The target is the KH-like domain of the GTPase Der from Actinobacillus pleuropneumoniae serotype 3: QKTSTSMLTRILRMAADEHQPPLVNGRRVKLKYAHPGGYNPPIIVIHGNQVEKLADSYKRYLSNYFRKSLKIIGSPIRIQFQEGN

The starting design is a 93-residue minibinder: SEEAKKKMIRIMFKLLRKMRKVLRKYGYSDKVGDAFEEVLEEGVKEATPDLVAVMLKIFRKWLKVGKEKYGLSDEVKDLLIDLYLEAEEEFLQ

Predicted complex (target, then binder):
């Protein structure tokens, strides 16, 4: 209830706007939307194209961005990437 | 609650009407909207108090059917995603 697809997707869009994902194999990585995947621990599922090949540094950037935006203190979050819809 | 479920259904059918307009604008057959309506009618039968999860499940199936069966482009899918986000926000208000 605390998070929603609309909230997580807006955070995802702000993160990508601030620091765009790098190209992977010469192709544009597209981050399409995010939704909750579960709680305890919080899981955020990000759907997009080429997302399985994102650099670890960019995945860490997204994780930190979500932690800051959601004000999660003292607990882990997990981000899962799924190719496609 | 029964009132919340009625609100969810009303909002999802409103979303479908908006999606049909986008689909027609981009040249897709009315069969796509018809298939989406079938998914919606079946999906709302799920017996769970987590109505937002039901909405997302229906929407994700719409995207899957649209891509796999009807070849929806990424551009159109992005427009449908935006419409879904609006519908979810409306439901949560």

The target site combines a helix (Thr5, Ser6, Thr9, Arg10, Arg13) with neighbouring strands (Lys30, Lys32, Tyr33, His35, Asn49), and the binder meets it with helices 3 and 4. All structures and binding changes here are computed predictions, with no lab measurement behind them. Each round mutates the best design so far, called the parent sequence.

Round 1 combines K64N and L85D, and predicted affinity decreases sharply. Binder Leu85 originally rests against target Thr5, Ser6 and Thr9, while Lys64 only grazes target Asn85. The mutant cannot be placed reliably. Putting a charge into a packed patch is a plausible cause, although the two mutations are not separated.

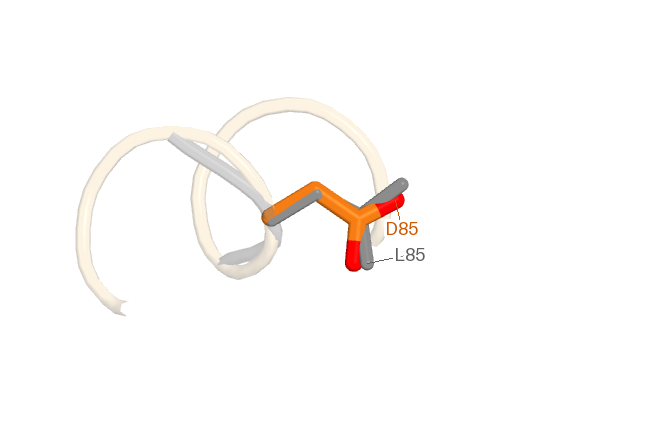
L85D, with the old binder overlaid on the new pose, the old side chain gray and the new one orange; target residues, blue in close-ups, are too distant to appear here. These views use one predicted model apiece and draw its polar contacts as dashes; the text counts only contacts that most of the models share.

Round 2 tries L63M, which leaves predicted affinity about level. The leucine lies against target Tyr33 and Asn85, whereas methionine just brushes Asn85. Binder Phe59 and Arg60 settle against target Tyr33 and His35 respectively, which may compensate. The parent sequence stays.

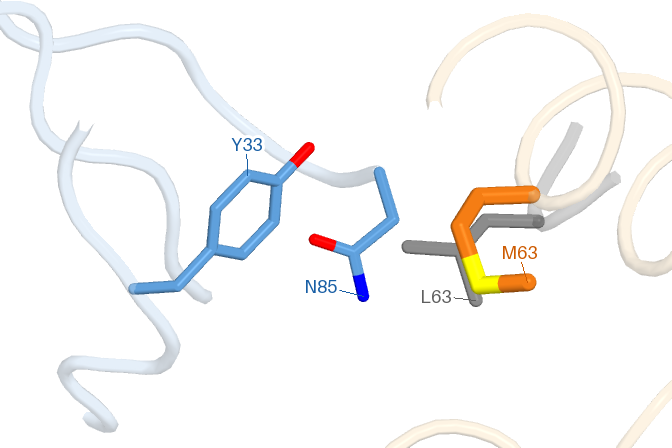
L63M beside target Tyr33 and Asn85.

In round 3, L56F and W62M bring a large decrease in predicted affinity. Phenylalanine keeps the leucine's contact with target His35 and adds Thr5 and Tyr33, but binder Leu63 loses its packing and Asp74 its hydrogen bond to target Asn49. The bulkier ring may shift the binder, or replacing Trp62, which has no lasting target contact, may disturb the binder's fold.

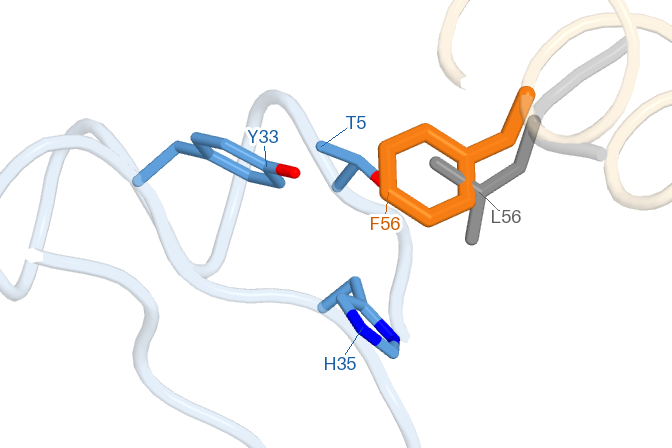
L56F with target Thr5, Tyr33 and His35.

Round 4 makes R60I, with no real change in predicted affinity. The arginine skims target Tyr33, His35, His47, Gln82 and Asn85, while isoleucine sits against His35. Trading glancing contacts for local packing seems to be an even exchange, and it is not kept.

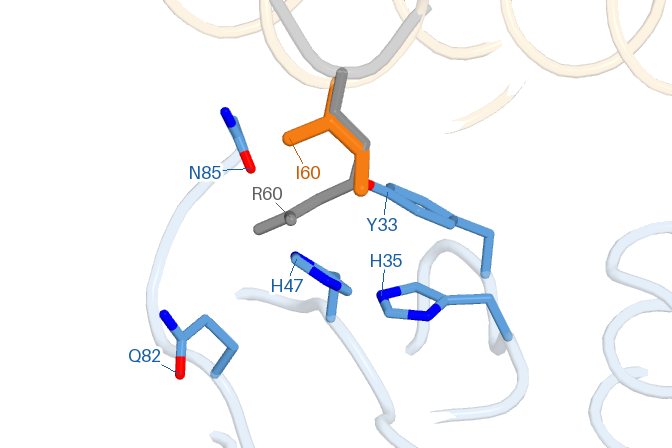
R60I among target Tyr33, His35, His47, Gln82 and Asn85.

With D74E in round 5, predicted affinity increases slightly. Glutamate retains the hydrogen bond to target Asn49 and adds a salt bridge to Lys32, probably thanks to its extra methylene. That target lysine also pairs with binder Asp78 and is no longer close to the like charge of binder Lys77. D74E joins the parent sequence.

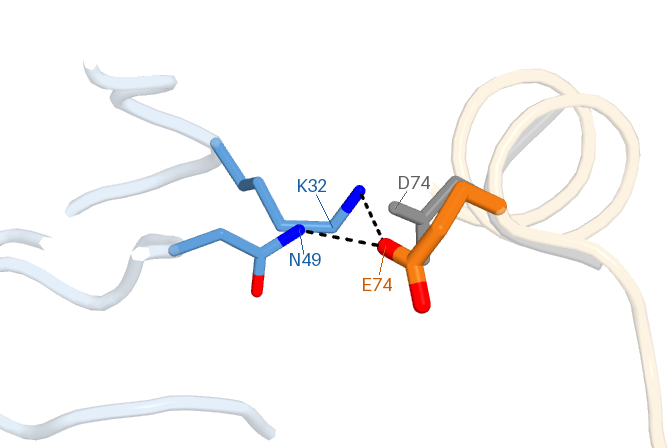
D74E with target Lys32 and Asn49.

Round 6 pairs I11V with V52T, and predicted affinity increases. Binder position 11, in helix 1, has no stable target contact either way, and the new Thr52 only just reaches target Lys2. The contacts do not explain the gain or say which mutation provides it. Both are carried forward.

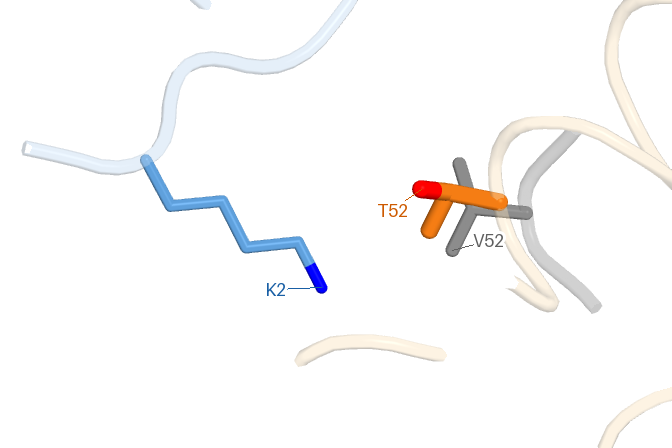
V52T near target Lys2.

Round 7 introduces K6E and K77S, and predicted affinity holds roughly steady. Binder position 6 stays off the interface. Serine gives up Lys77's hydrogen bond to target Asn85, while binder Arg60 switches its hydrogen bond from the Asn85 backbone to target Tyr33. Neither mutation is retained from this round.

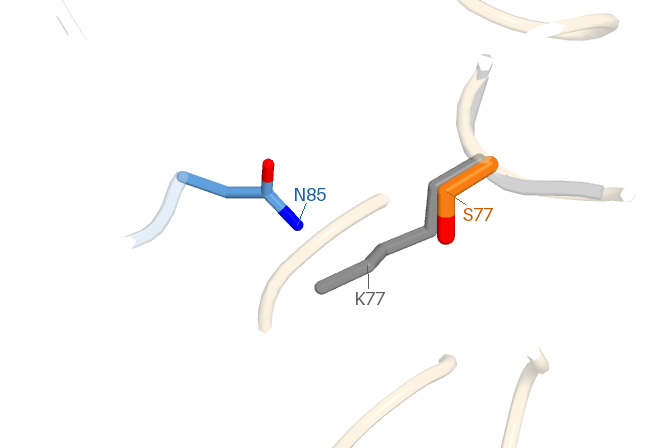
K77S beside target Asn85.

K64Y and L85T follow in round 8, where predicted affinity decreases. Binder position 64 remains at the fringe of target Asn85. Threonine at 85 still meets target Ser6 and Thr9 but loses Thr5, so a shorter, more polar side chain may cover this helix less well. A cost from the tyrosine cannot be excluded.

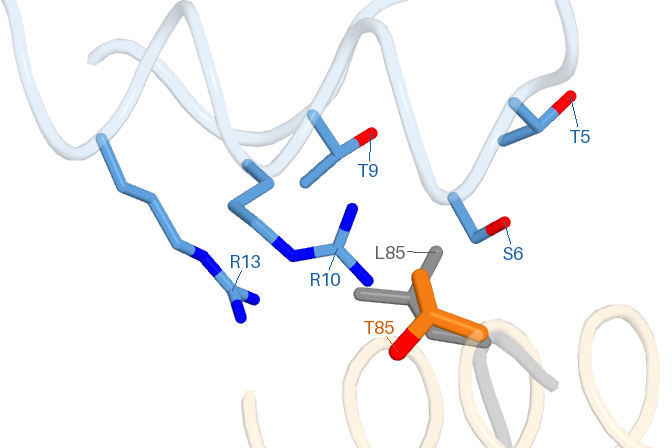
L85T with target Thr5, Ser6, Thr9, Arg10 and Arg13.

Round 9 tests F13K with L79A, and predicted affinity increases. Neither binder position makes a consistent target contact before or after. An effect on how the binder's helices sit together is possible, but the contacts offer no explanation. Both enter the parent sequence.

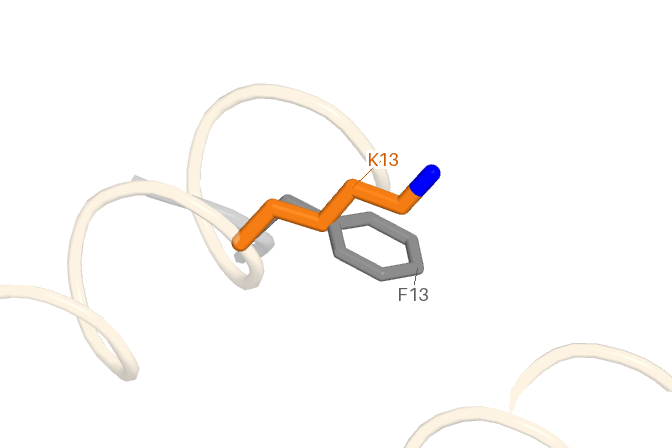
F13K, with no target residue near enough to draw.

In round 10, K77S alone gives a slight increase in predicted affinity and is kept. The hydrogen bond from position 77 to target Asn85 goes again, binder Arg60 gains one to target Tyr33, and binder Asp78 moves its salt bridge from target Lys32 to Lys30. Removing a positive charge near these lysines may help. The difference from round 7 could reflect either the absence of K6E or the changed parent sequence.

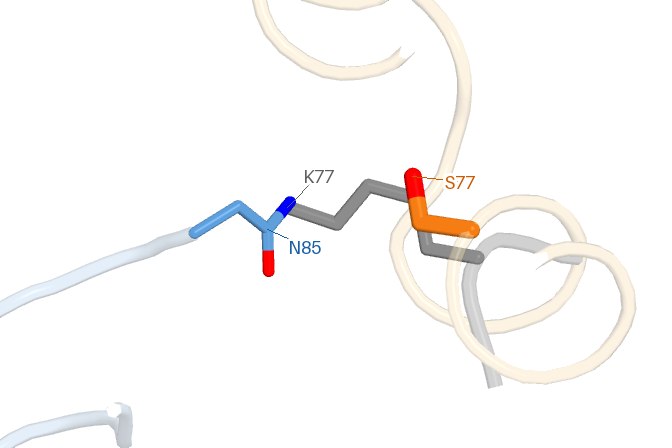
K77S and target Asn85.

Round 11 combines L63H and Y84Q, and predicted affinity decreases. Histidine preserves the leucine's contact with target Asn85, but glutamine loses the tyrosine's packing against target Thr5. The salt bridge between binder Glu74 and target Lys32 also disappears. Losing the aromatic cover on Thr5 may matter, though either mutation could be responsible.

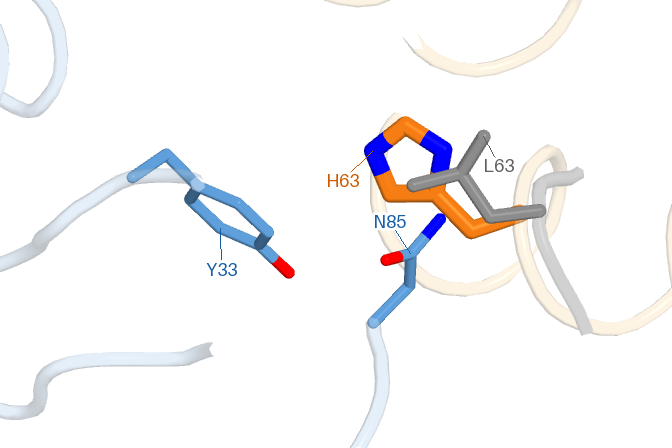
L63H with target Tyr33 and Asn85.

Round 12 brings L56N and R60T, and predicted affinity decreases steeply. Asparagine stays against target His35 and adds a hydrogen bond to Thr5. Threonine keeps the bond to target Tyr33 but lacks arginine's bond to the Asn85 backbone, and binder Lys67 ends up near target Lys32. Burying a polar group at 56, together with that charge repulsion, may outweigh the new hydrogen bonding.

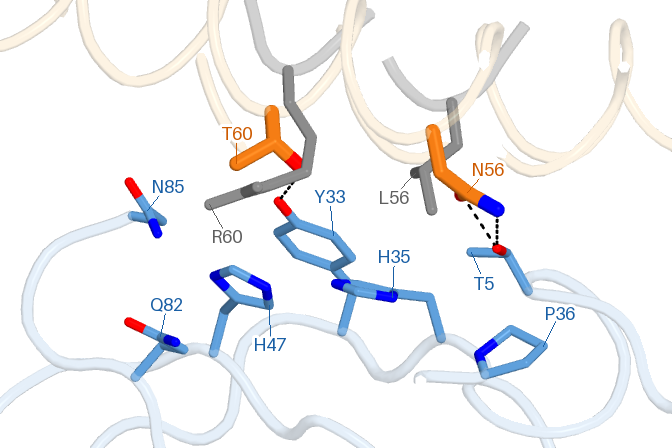
L56N and R60T, with target residues including Thr5, Tyr33, His35 and Asn85.

For R60Y plus L85H in round 13, the result is a large decrease in predicted affinity. In the parent sequence, Arg60 hydrogen bonds to target Tyr33 and Asn85, and Leu85 covers the target helix. The mutant has no dependable binding geometry, so I can only suggest that one or both rings fit poorly.

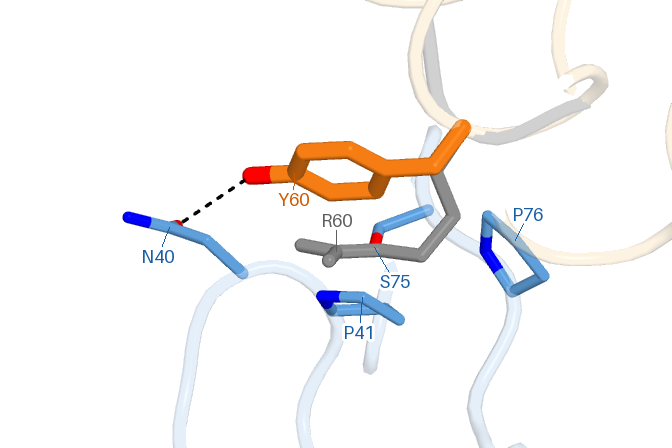
R60Y, with the old binder overlaid on the new pose, near target Asn40, Pro41, Ser75 and Pro76.

Round 14 makes L56V, and predicted affinity decreases a little. Valine keeps the contact with target His35 and adds Thr5, but binder Glu74 loses its salt bridge to target Lys32, and Arg60 shifts its hydrogen bond from target Tyr33 to Gln82. The shorter, beta-branched side chain may seat helix 3 slightly differently.

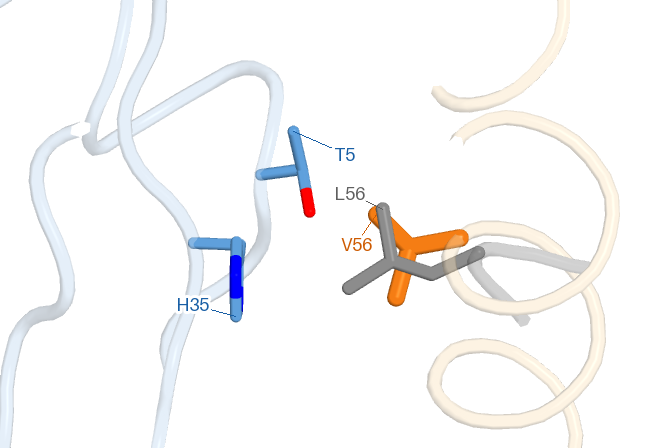
L56V with target Thr5 and His35.

Round 15 tries E88L, and predicted affinity decreases greatly. The glutamate nestles against target Ser4 and Thr5, hydrogen bonding to the backbone of Thr5 and Ser6 and to the Ser6 side chain. A carboxylate suits the exposed amides at the start of a helix. Leucine cannot accept those bonds, which probably explains why no convincing complex emerges.

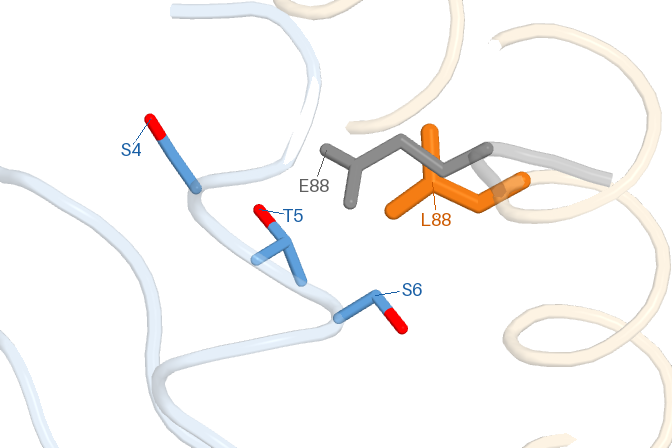
E88L with target Ser4, Thr5 and Ser6.

L63M returns in round 16, and predicted affinity is essentially unchanged. Both side chains lie against target Asn85. Binder Phe59 gains packing against target Tyr33 as Arg60 loses its hydrogen bond there, perhaps cancelling out. Leucine stays.

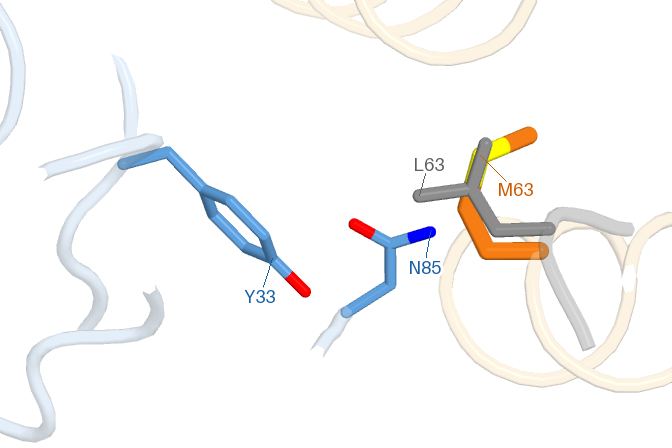
L63M next to target Tyr33 and Asn85.

With D50R in round 17, predicted affinity hardly moves. The aspartate, in a binder loop, hydrogen bonds to target Tyr39, which arginine merely grazes. Since even a charge reversal is tolerated, that bond seems to contribute little. The parent sequence stands.

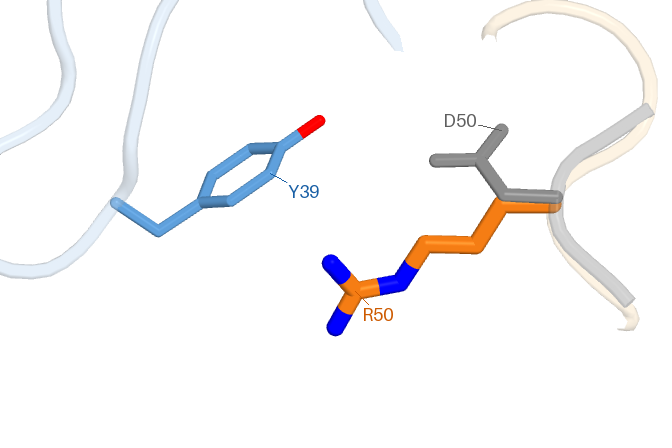
D50R near target Tyr39.

Round 18 pairs D50Y with E89D, leaving predicted affinity about the same. Tyrosine also forfeits the bond to target Tyr39. Aspartate at 89 keeps the salt bridge to target Arg10 and replaces packing against Ser6 with a hydrogen bond, so the shorter acid appears sufficient. Neither is adopted.

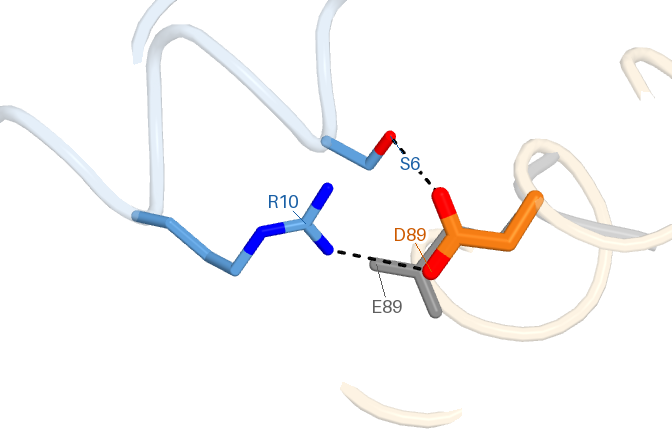
E89D with target Ser6 and Arg10.

The best design carries I11V, F13K, V52T, D74E, K77S and L79A, with a confidently modelled interface and much higher predicted affinity than the start: SEEAKKKMIRVMKKLLRKMRKVLRKYGYSDKVGDAFEEVLEEGVKEATPDLTAVMLKIFRKWLKVGKEKYGLSEEVSDALIDLYLEAEEEFLQ

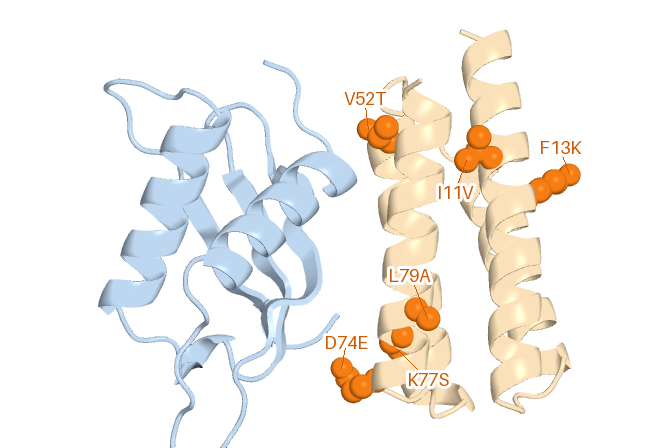
The whole final complex, with the target pale blue, the binder pale orange and side chains that differ from the start as orange spheres.

For this target, the predictions favor an acidic helix 4 with well-fitted hydrophobic contacts. The clearest requirement is binder Glu88 at the start of the target helix. Binder Glu74, Asp78, Asp82 and Glu89 pair with target Lys32, Lys30, Arg13 and Arg10 respectively. Glutamate is slightly preferred over aspartate at 74, as is serine over lysine at 77, while either acid seems to serve at 89.

For packing, they favor binder Leu56 on target His35 and, on the evidence of paired mutations only, binder Tyr84 and Leu85 on the target helix. Binder Ile81 covers target Tyr33 but, like Asp82, is untested. There is some freedom at binder position 50, at 63 (methionine) and, in the starting design, at 60 (isoleucine), and positions away from the interface can matter too. The changes to avoid are a hydrophobic replacement for Glu88, more polar side chains at 56, 84 or 85, and a larger or smaller residue at 56, even when it adds contacts.